# Substitutions in a nanobody against a YgiT-type zinc finger protein

The surface this nanobody covers on its target, a YgiT-type zinc finger domain-containing protein, runs from the N-terminal loops across neighbouring strands to one face of a helix. No binder here has been made or assayed, and all structures and binding effects are computed.

Target: MMPFTQCPVCSGELAEKQVEKLLRGGCHTAMICVPAEVCLHCGERLYSQDIVRRFEQIRTKLQRQEVSEFQPLGQSFRVAESGLTYDHA

Starting nanobody: EVQLVESGGGLVQAGGSLGLSCSASGLDFEYSIMGWYRQAPGKQREFVARIAPSGRTAYADTVKGRFTISRDNAKNTVYLQMNSLKPEDTAVYYCSSFIYRSPEYWGQGTLVTVSS

Backbone model:
């Protein structure tokens, strides 16, 4: 049963939007754009079961380092422990 | 197979407190909207409390300020802390689980009796 025509938390209006979701597993992060119902008042995102299943499949692949089928987006960097030092004059 | 198992029900004096828990299995708990509903004898099942994946909550007016819903995603468990209990809170309390555009799942219920 689909019990909600309004946000289940705040009763605000829901609108379907494409949203970016970051998924982390192991040392990897992946981004996927998916449809979601988004509350225009509180920002709660409602994902369908099929979308949730895709998230879990992707997360499992990231945990296992099975990322050969993913498109690289760019590079991520670790800042060295001695870090960035900025002069706040 | 989705299973929702409530526990913590029992007999309590008016003004007392009781904590309910619901263990979930076979579902994607992190993305589920979890809820508590109750049904008193001869009455329709009514909403009590709901908690979204974000941790945002909603309550029926009749329980606001007395009941607190919470969740622990690591344990796949949702809780209902009931304080300042009244005889009219007597009911079978049901745990529910919902993901958008999917069937809602229900537990078997746990009986709470509040004596005057």
């Amino acid at each position: 049963m689909m019990p909600f025509t309004q946000c289940p938390v705040c009763s605000g209006e829901l609108a379907e939007k494409q949203v970016e979701k970051l998924l982390r597993g192991g040392c990897h992060t992946a981004m996927i754009c998916v449809p979601a119902e988004v509350c225009l008042h509180c920002g709660e995102r409602l994902y369908s079961q099929d979308i949730v299943r895709r998230f879990e499949q992707i997360r499992t692949k990231l945990q296992r380092q099975e990322v050969s089928e993913f498109q690289p987006l760019g590079q991520s960097f670790r800042v060295a422990e001695s870090g960035l030092t900025y002069d706040h004059a | 197979e989705v299973q929702l198992v409530e526990s913590g029900g029992g007999l309590v004096q008016a003004g007392g407190s009781l904590g309910l828990s619901c263990s979930a299995s076979g579902l994607d708990f992190e993305y589920s909207i979890m809820g508590w509903y109750r049904q008193a004898p001869g009455k329709q099942r009514e909403f009590v409390a709901r908690i979204a994946p974000s941790g945002r909550t909603a309550y029926a007016d009749t329980v606001k300020g007395r009941f607190t819903i919470s969740r622990d995603n690591a344990k796949n468990t949702v809780y209902l802390q009931m304080n300042s209990l009244k005889p009219e809170d007597t009911a079978v309390y049901y745990c529910s689980s919902f993901i958008y555009r999917s069937p809602e799942y229900w537990g078997q219920g746990t009986l709470v009796t509040v004596s005057s």

Residues are numbered sequentially along each chain, not by an antibody scheme. Each candidate is built on and compared with the working design, the best so far, which is initially the starting nanobody.

## Candidate 1: E104W

Problem: Does E104W leave binding affinity intact?

Solution: Yes, predicted affinity is intact. In CDR3, Glu104 only grazes target Pro3, whereas tryptophan rests against target Phe4. Binder Ile99 loses contact with target Ser48, perhaps offsetting the gain. The working design stays.

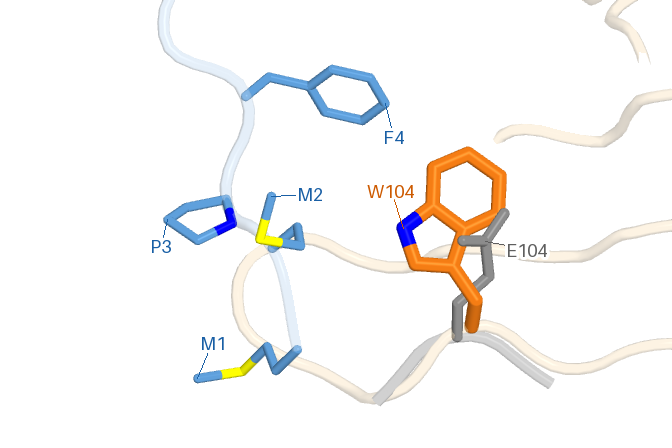
E104W near target Met1 to Phe4, with the old side chain gray, the new one orange and target residues blue. Only one of the repeated predictions is pictured each time, with dashes for its possible hydrogen bonds; some don't hold up in repeat predictions, and the text doesn't count them.

## Candidate 2: S54Y and Y100F

Problem: Is this binder improved by S54Y with Y100F?

Solution: It appears not; predicted binding worsens sharply. Originally, CDR2's Ser54 hydrogen-bonds to target Glu44, and CDR3's Tyr100 lies against target Met2, Glu37 and Leu46. The candidate has no reliable pose and the two effects cannot be separated. Both substitutions are dropped.

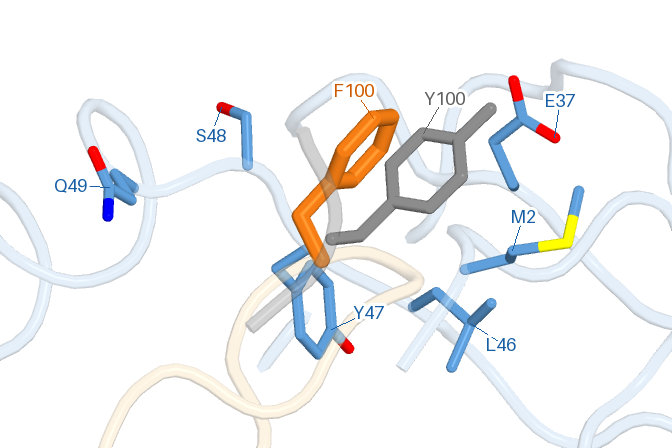
Y100F with target Met2, Glu37 and Leu46 to Gln49.

## Candidate 3: R56A

Problem: Would R56A strengthen the grip on the target?

Solution: No, it weakens the predicted grip. CDR2's Arg56 leans on target Val9 and Cys42, and with alanine the binder's placement becomes uncertain. The long side chain may provide support that this design needs, so it stays.

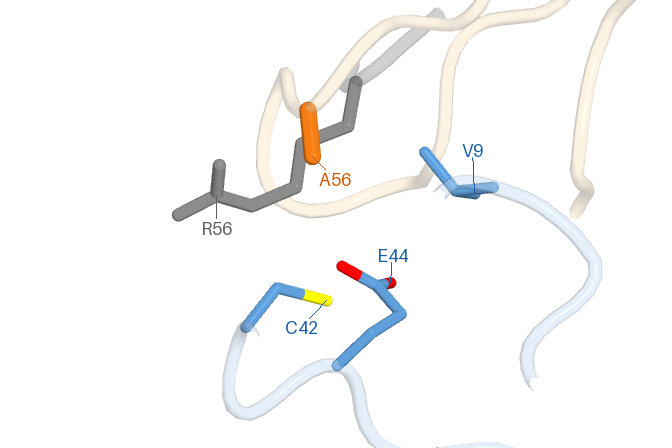
R56A with target Val9, Cys42 and Glu44.

## Candidate 4: Y31Q

Problem: Should Y31Q be avoided?

Solution: Yes, predicted binding drops steeply. CDR1's Tyr31 covers Val52 and Phe55 on the target helix and hydrogen-bonds to its Arg59. Glutamine yields no dependable pose, probably because it cannot replace the ring on this hydrophobic patch. Tyrosine stays.

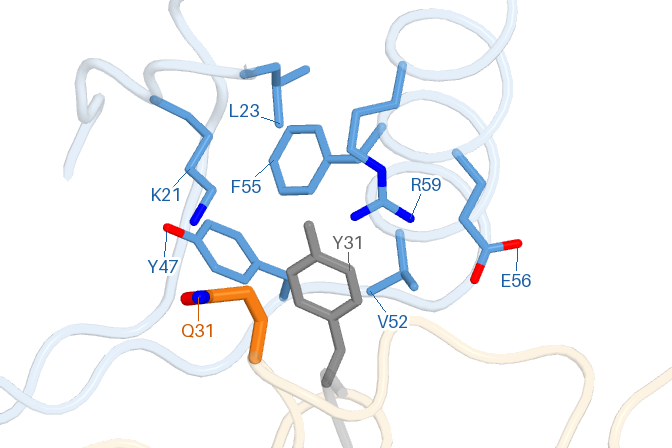
Y31Q with target Lys21, Tyr47, Val52, Phe55 and Arg59.

## Candidate 5: D28P and S54T

Problem: Do D28P and S54T leave the target bound more firmly?

Solution: No, about as firmly, by prediction. In CDR1, proline keeps Asp28's contact with target Val52, shedding both a hydrogen bond to target Gln49 and an unfavorable charge near target Glu56. Thr54 preserves serine's hydroxyl bond to target Glu44 and adds packing there. Neither is adopted.

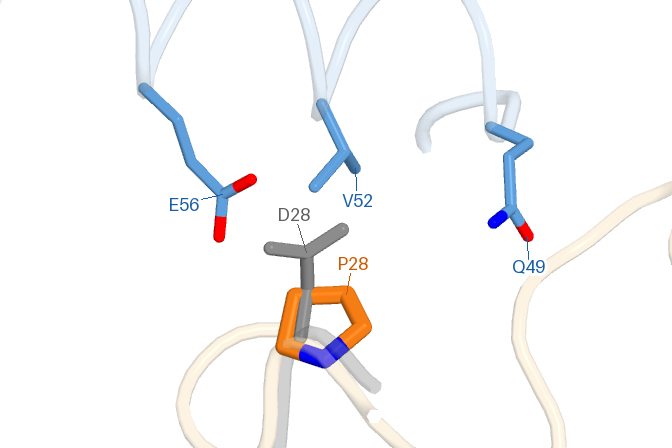
D28P with target Gln49, Val52 and Glu56.

## Candidate 6: P53T

Problem: Should P53T go into the affinity-maturation round?

Solution: No; it is predicted to undermine binding. Pro53 only brushes target Glu44, so contacts hardly explain why threonine leaves the pose uncertain. Proline may hold CDR2 in shape, and it is retained.

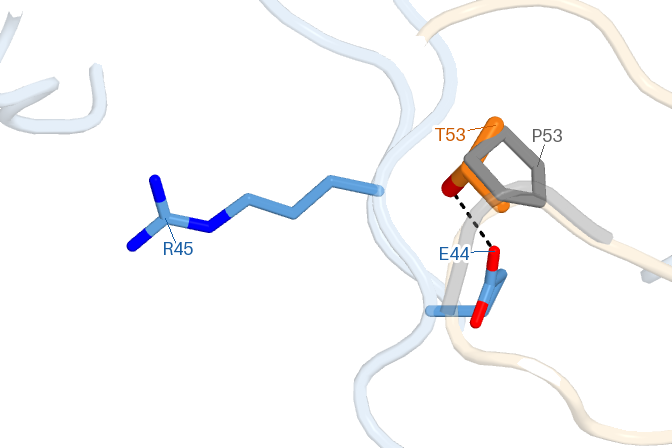
P53T with target Glu44 and Arg45.

## Candidate 7: S102G

Problem: Does affinity survive S102G?

Solution: Yes, modelled affinity holds. Serine and glycine alike merely skim target Met1 and Gln49 from CDR3. Binder Tyr31 gains contacts with target Lys21 and Tyr47, without evident benefit. Serine stays.

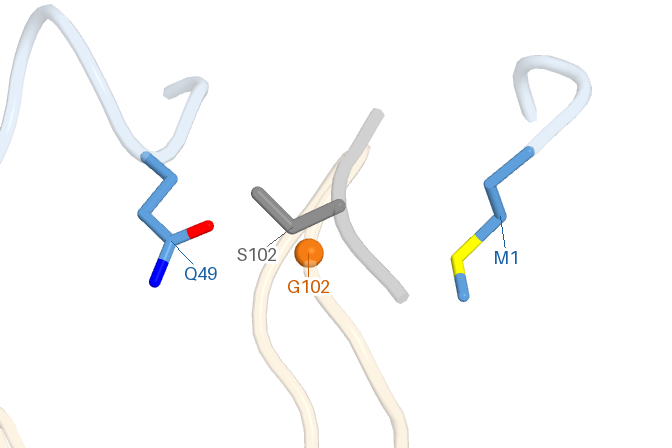
S102G with target Met1 and Gln49.

## Candidate 8: F98L

Problem: Is the binder improved by F98L?

Solution: It appears not; predicted binding hardly changes. CDR3's Phe98 touches target Pro3 and Phe4. Leucine keeps only Phe4, but binder Tyr100 picks up target Pro3, Tyr47 and Ser48, possibly compensating. The substitution is left out.

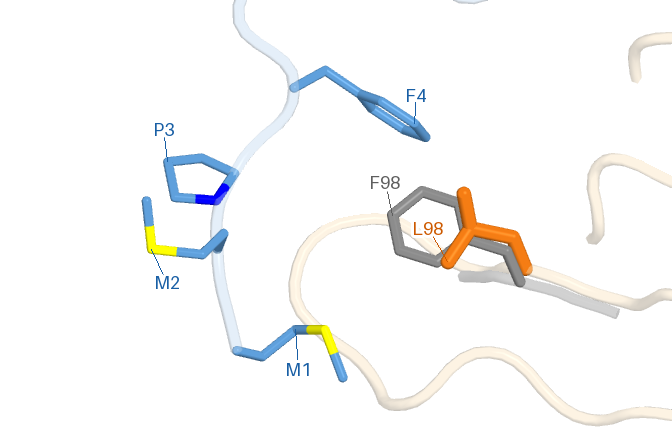
F98L with target Met1 to Phe4.

## Candidate 9: S54H

Problem: Would S54H tighten the binder's hold?

Solution: No, the predicted hold is far weaker. Serine's hydrogen bond to target Glu44 gives way to a complex with no trustworthy pose. Since threonine keeps that bond in candidate 5, the site probably suits a small hydroxyl better than a ring. Serine stays.

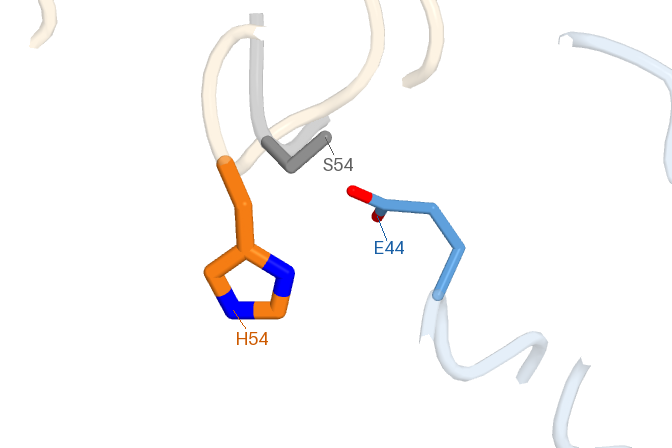
S54H with target Glu44.

## Candidate 10: D28S

Problem: Should D28S be avoided?

Solution: No, it boosts predicted binding. Asp28 contacts target Gln49 and Val52 but sits near the like-charged target Glu56. Serine gives up those contacts and hydrogen-bonds to Glu56 instead. Binder Tyr100 also gains a hydrogen bond to target Glu37 and contact with target Ser48. Proline removes the charge in candidate 5 without a net gain, so the new bonds may matter too. D28S enters the working design.

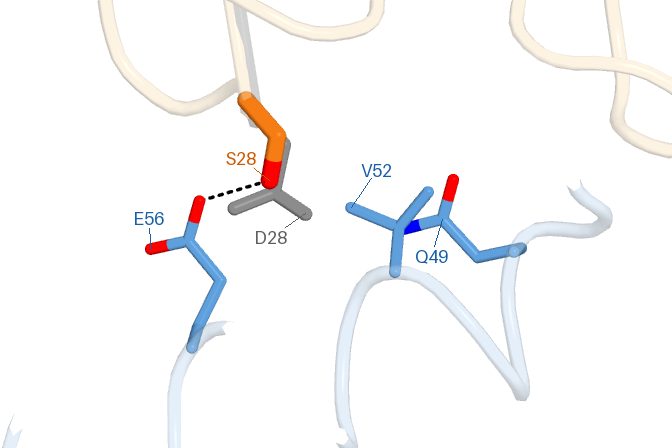
D28S with target Gln49, Val52 and Glu56.

## Candidate 11: R101I and P103G

Problem: Is the target held more firmly with R101I and P103G?

Solution: No, less firmly in the model. Both original CDR3 residues graze the target's N-terminus. Ile101 settles against target Ser48, while Gly103 makes no lasting contact. These contacts do not explain the decline, though a floppier loop might. Both are discarded.

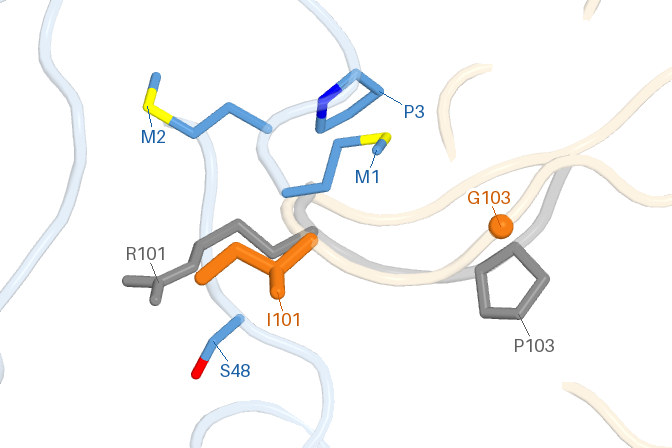
R101I and P103G with target Met1, Met2, Pro3 and Ser48.

## Candidate 12: Y31E and S54Y

Problem: Do Y31E and S54Y belong in the affinity-maturation round?

Solution: No; together they seem to undermine predicted binding. Glu31 forms salt bridges with target Lys21 and Arg59, but loses tyrosine's contact with target Val52 and approaches the negative target Glu56. Tyr54 forfeits serine's hydrogen bonds to target Glu44, and binder Arg56 loses its bonds to target Cys42 and Glu44. Either substitution could be responsible, and neither is kept.

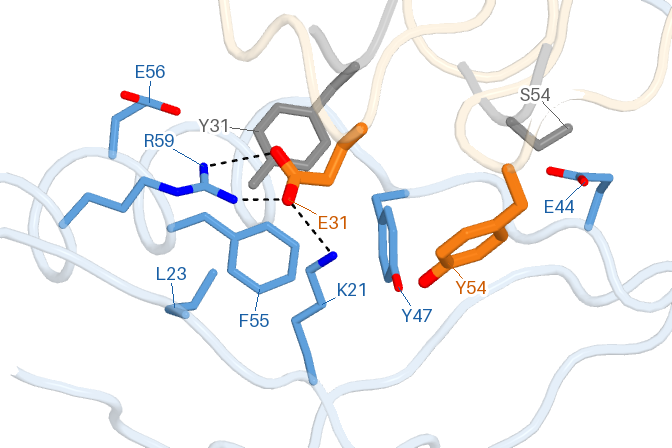
Y31E and S54Y with target Lys21, Glu44, Phe55, Glu56 and Arg59.

## Candidate 13: I99M

Problem: Does I99M leave affinity intact?

Solution: Yes, computed affinity is about the same. CDR3's Ile99 meets target Ser48, Gln49 and Val52. Methionine, also hydrophobic, keeps the latter two, while binder Ile33 gains target Leu46. Isoleucine stays.

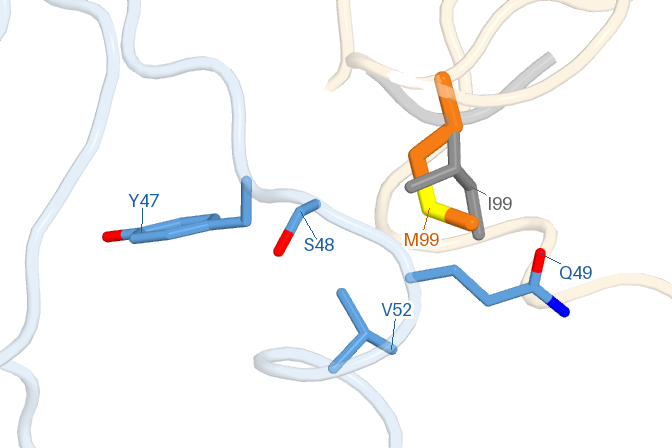
I99M with target Tyr47, Ser48, Gln49 and Val52.

## Candidate 14: A52G and Y100L

Problem: Do A52G and Y100L improve this binder?

Solution: It appears so; predicted binding rises. In CDR2, glycine largely gives up Ala52's contact with target Glu44. Leu100 loses tyrosine's hydrogen bond to target Glu37 but still nestles against Glu37 and Leu46, and it forms a backbone-to-backbone hydrogen bond with target Gln49. Binder Ile33 and Pro53 close onto target Leu46, while binder Arg56 loses its salt bridge with target Glu44. Smaller residues may allow closer seating, though neither can be credited alone. Both join the working design.

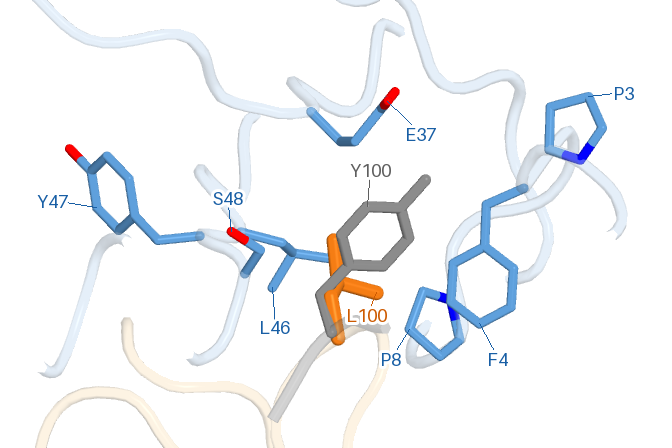
Y100L with target Phe4, Glu37, Leu46 and Ser48.

## Candidate 15: R50S

Problem: Would R50S strengthen the grip?

Solution: No, the predicted grip weakens greatly. CDR2's Arg50 lies against target Pro8 and hydrogen-bonds to its backbone. Serine scarcely reaches it, and binder Pro53 and Ile99 lose target Leu46 and Val52, respectively. Arginine seems to anchor the pose, and it stays.

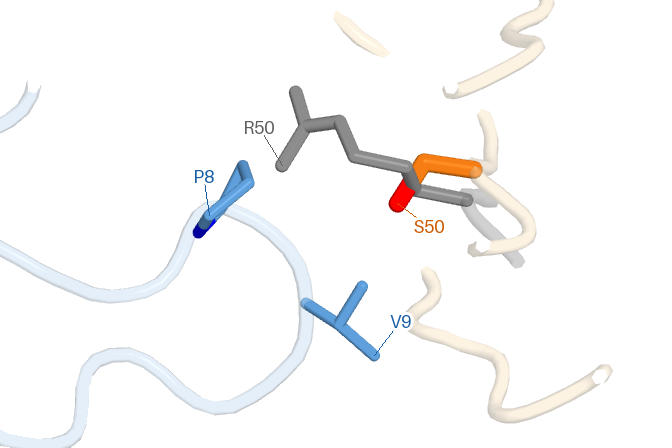
R50S with target Pro8 and Val9.

## Candidate 16: R56A

Problem: Should R56A be avoided in the current working design?

Solution: No, here it boosts predicted binding, unlike in candidate 3. Alanine keeps arginine's contacts with target Cys42 and Glu44, including the backbone hydrogen bond to Glu44. Unchanged contacts do not explain the gain, but after candidate 14 the long, flexible side chain may offer little in return for being held in place. R56A is carried forward.

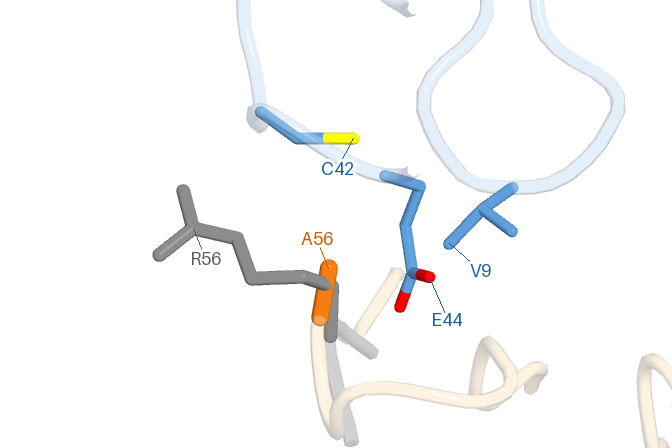
R56A with target Val9, Cys42 and Glu44.

## Candidate 17: F98L

Problem: Does F98L now leave the target bound more firmly?

Solution: No, about as firmly, according to the model. Phe98 now rests on target Pro8, which leucine only brushes. As in candidate 8, the ring seems dispensable, but the working design is unchanged.

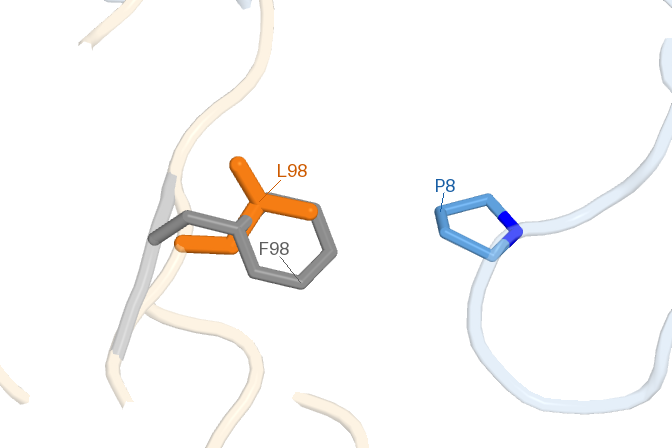
F98L with target Pro8.

## The resulting design

The best design is candidate 16, carrying D28S, A52G, R56A and Y100L. It has a confidently modelled interface and is predicted to bind far better than the starting nanobody.

Final nanobody: EVQLVESGGGLVQAGGSLGLSCSASGLSFEYSIMGWYRQAPGKQREFVARIGPSGATAYADTVKGRFTISRDNAKNTVYLQMNSLKPEDTAVYYCSSFILRSPEYWGQGTLVTVSS

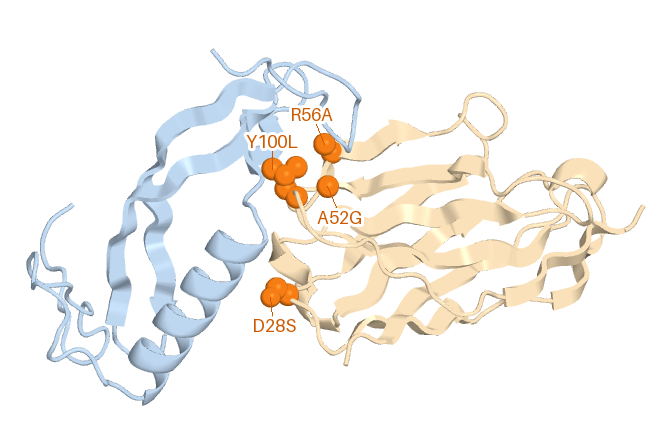
The final complex, with the target pale blue, the binder pale orange and side chains that differ from the start as orange spheres.

## What this target wants

Against the target helix, the predictions favor aromatic Tyr31 over Val52 and Phe55, with a hydrophobic residue at binder position 99. They prefer serine to aspartate at binder position 28, although its bond to target Glu56 is not evident in the final model.

At the target's Pro8 loop, they favor Arg50 reaching the backbone. Along its strand, they favor Ile33, Pro53 and Leu100 around target Leu46, with Leu100 adopted alongside Gly52. Target Glu44 suits a small hydroxyl at binder position 54 and backbone bonds from positions 54 to 56. Alanine at 56 is favored only in the later design.

The predictions argue against shortening the binder's Arg50, swapping its Tyr31 for glutamine or its Pro53 for threonine, and placing a ring at position 54. The substitutions tried at binder positions 98, 102 and 104 make little predicted difference.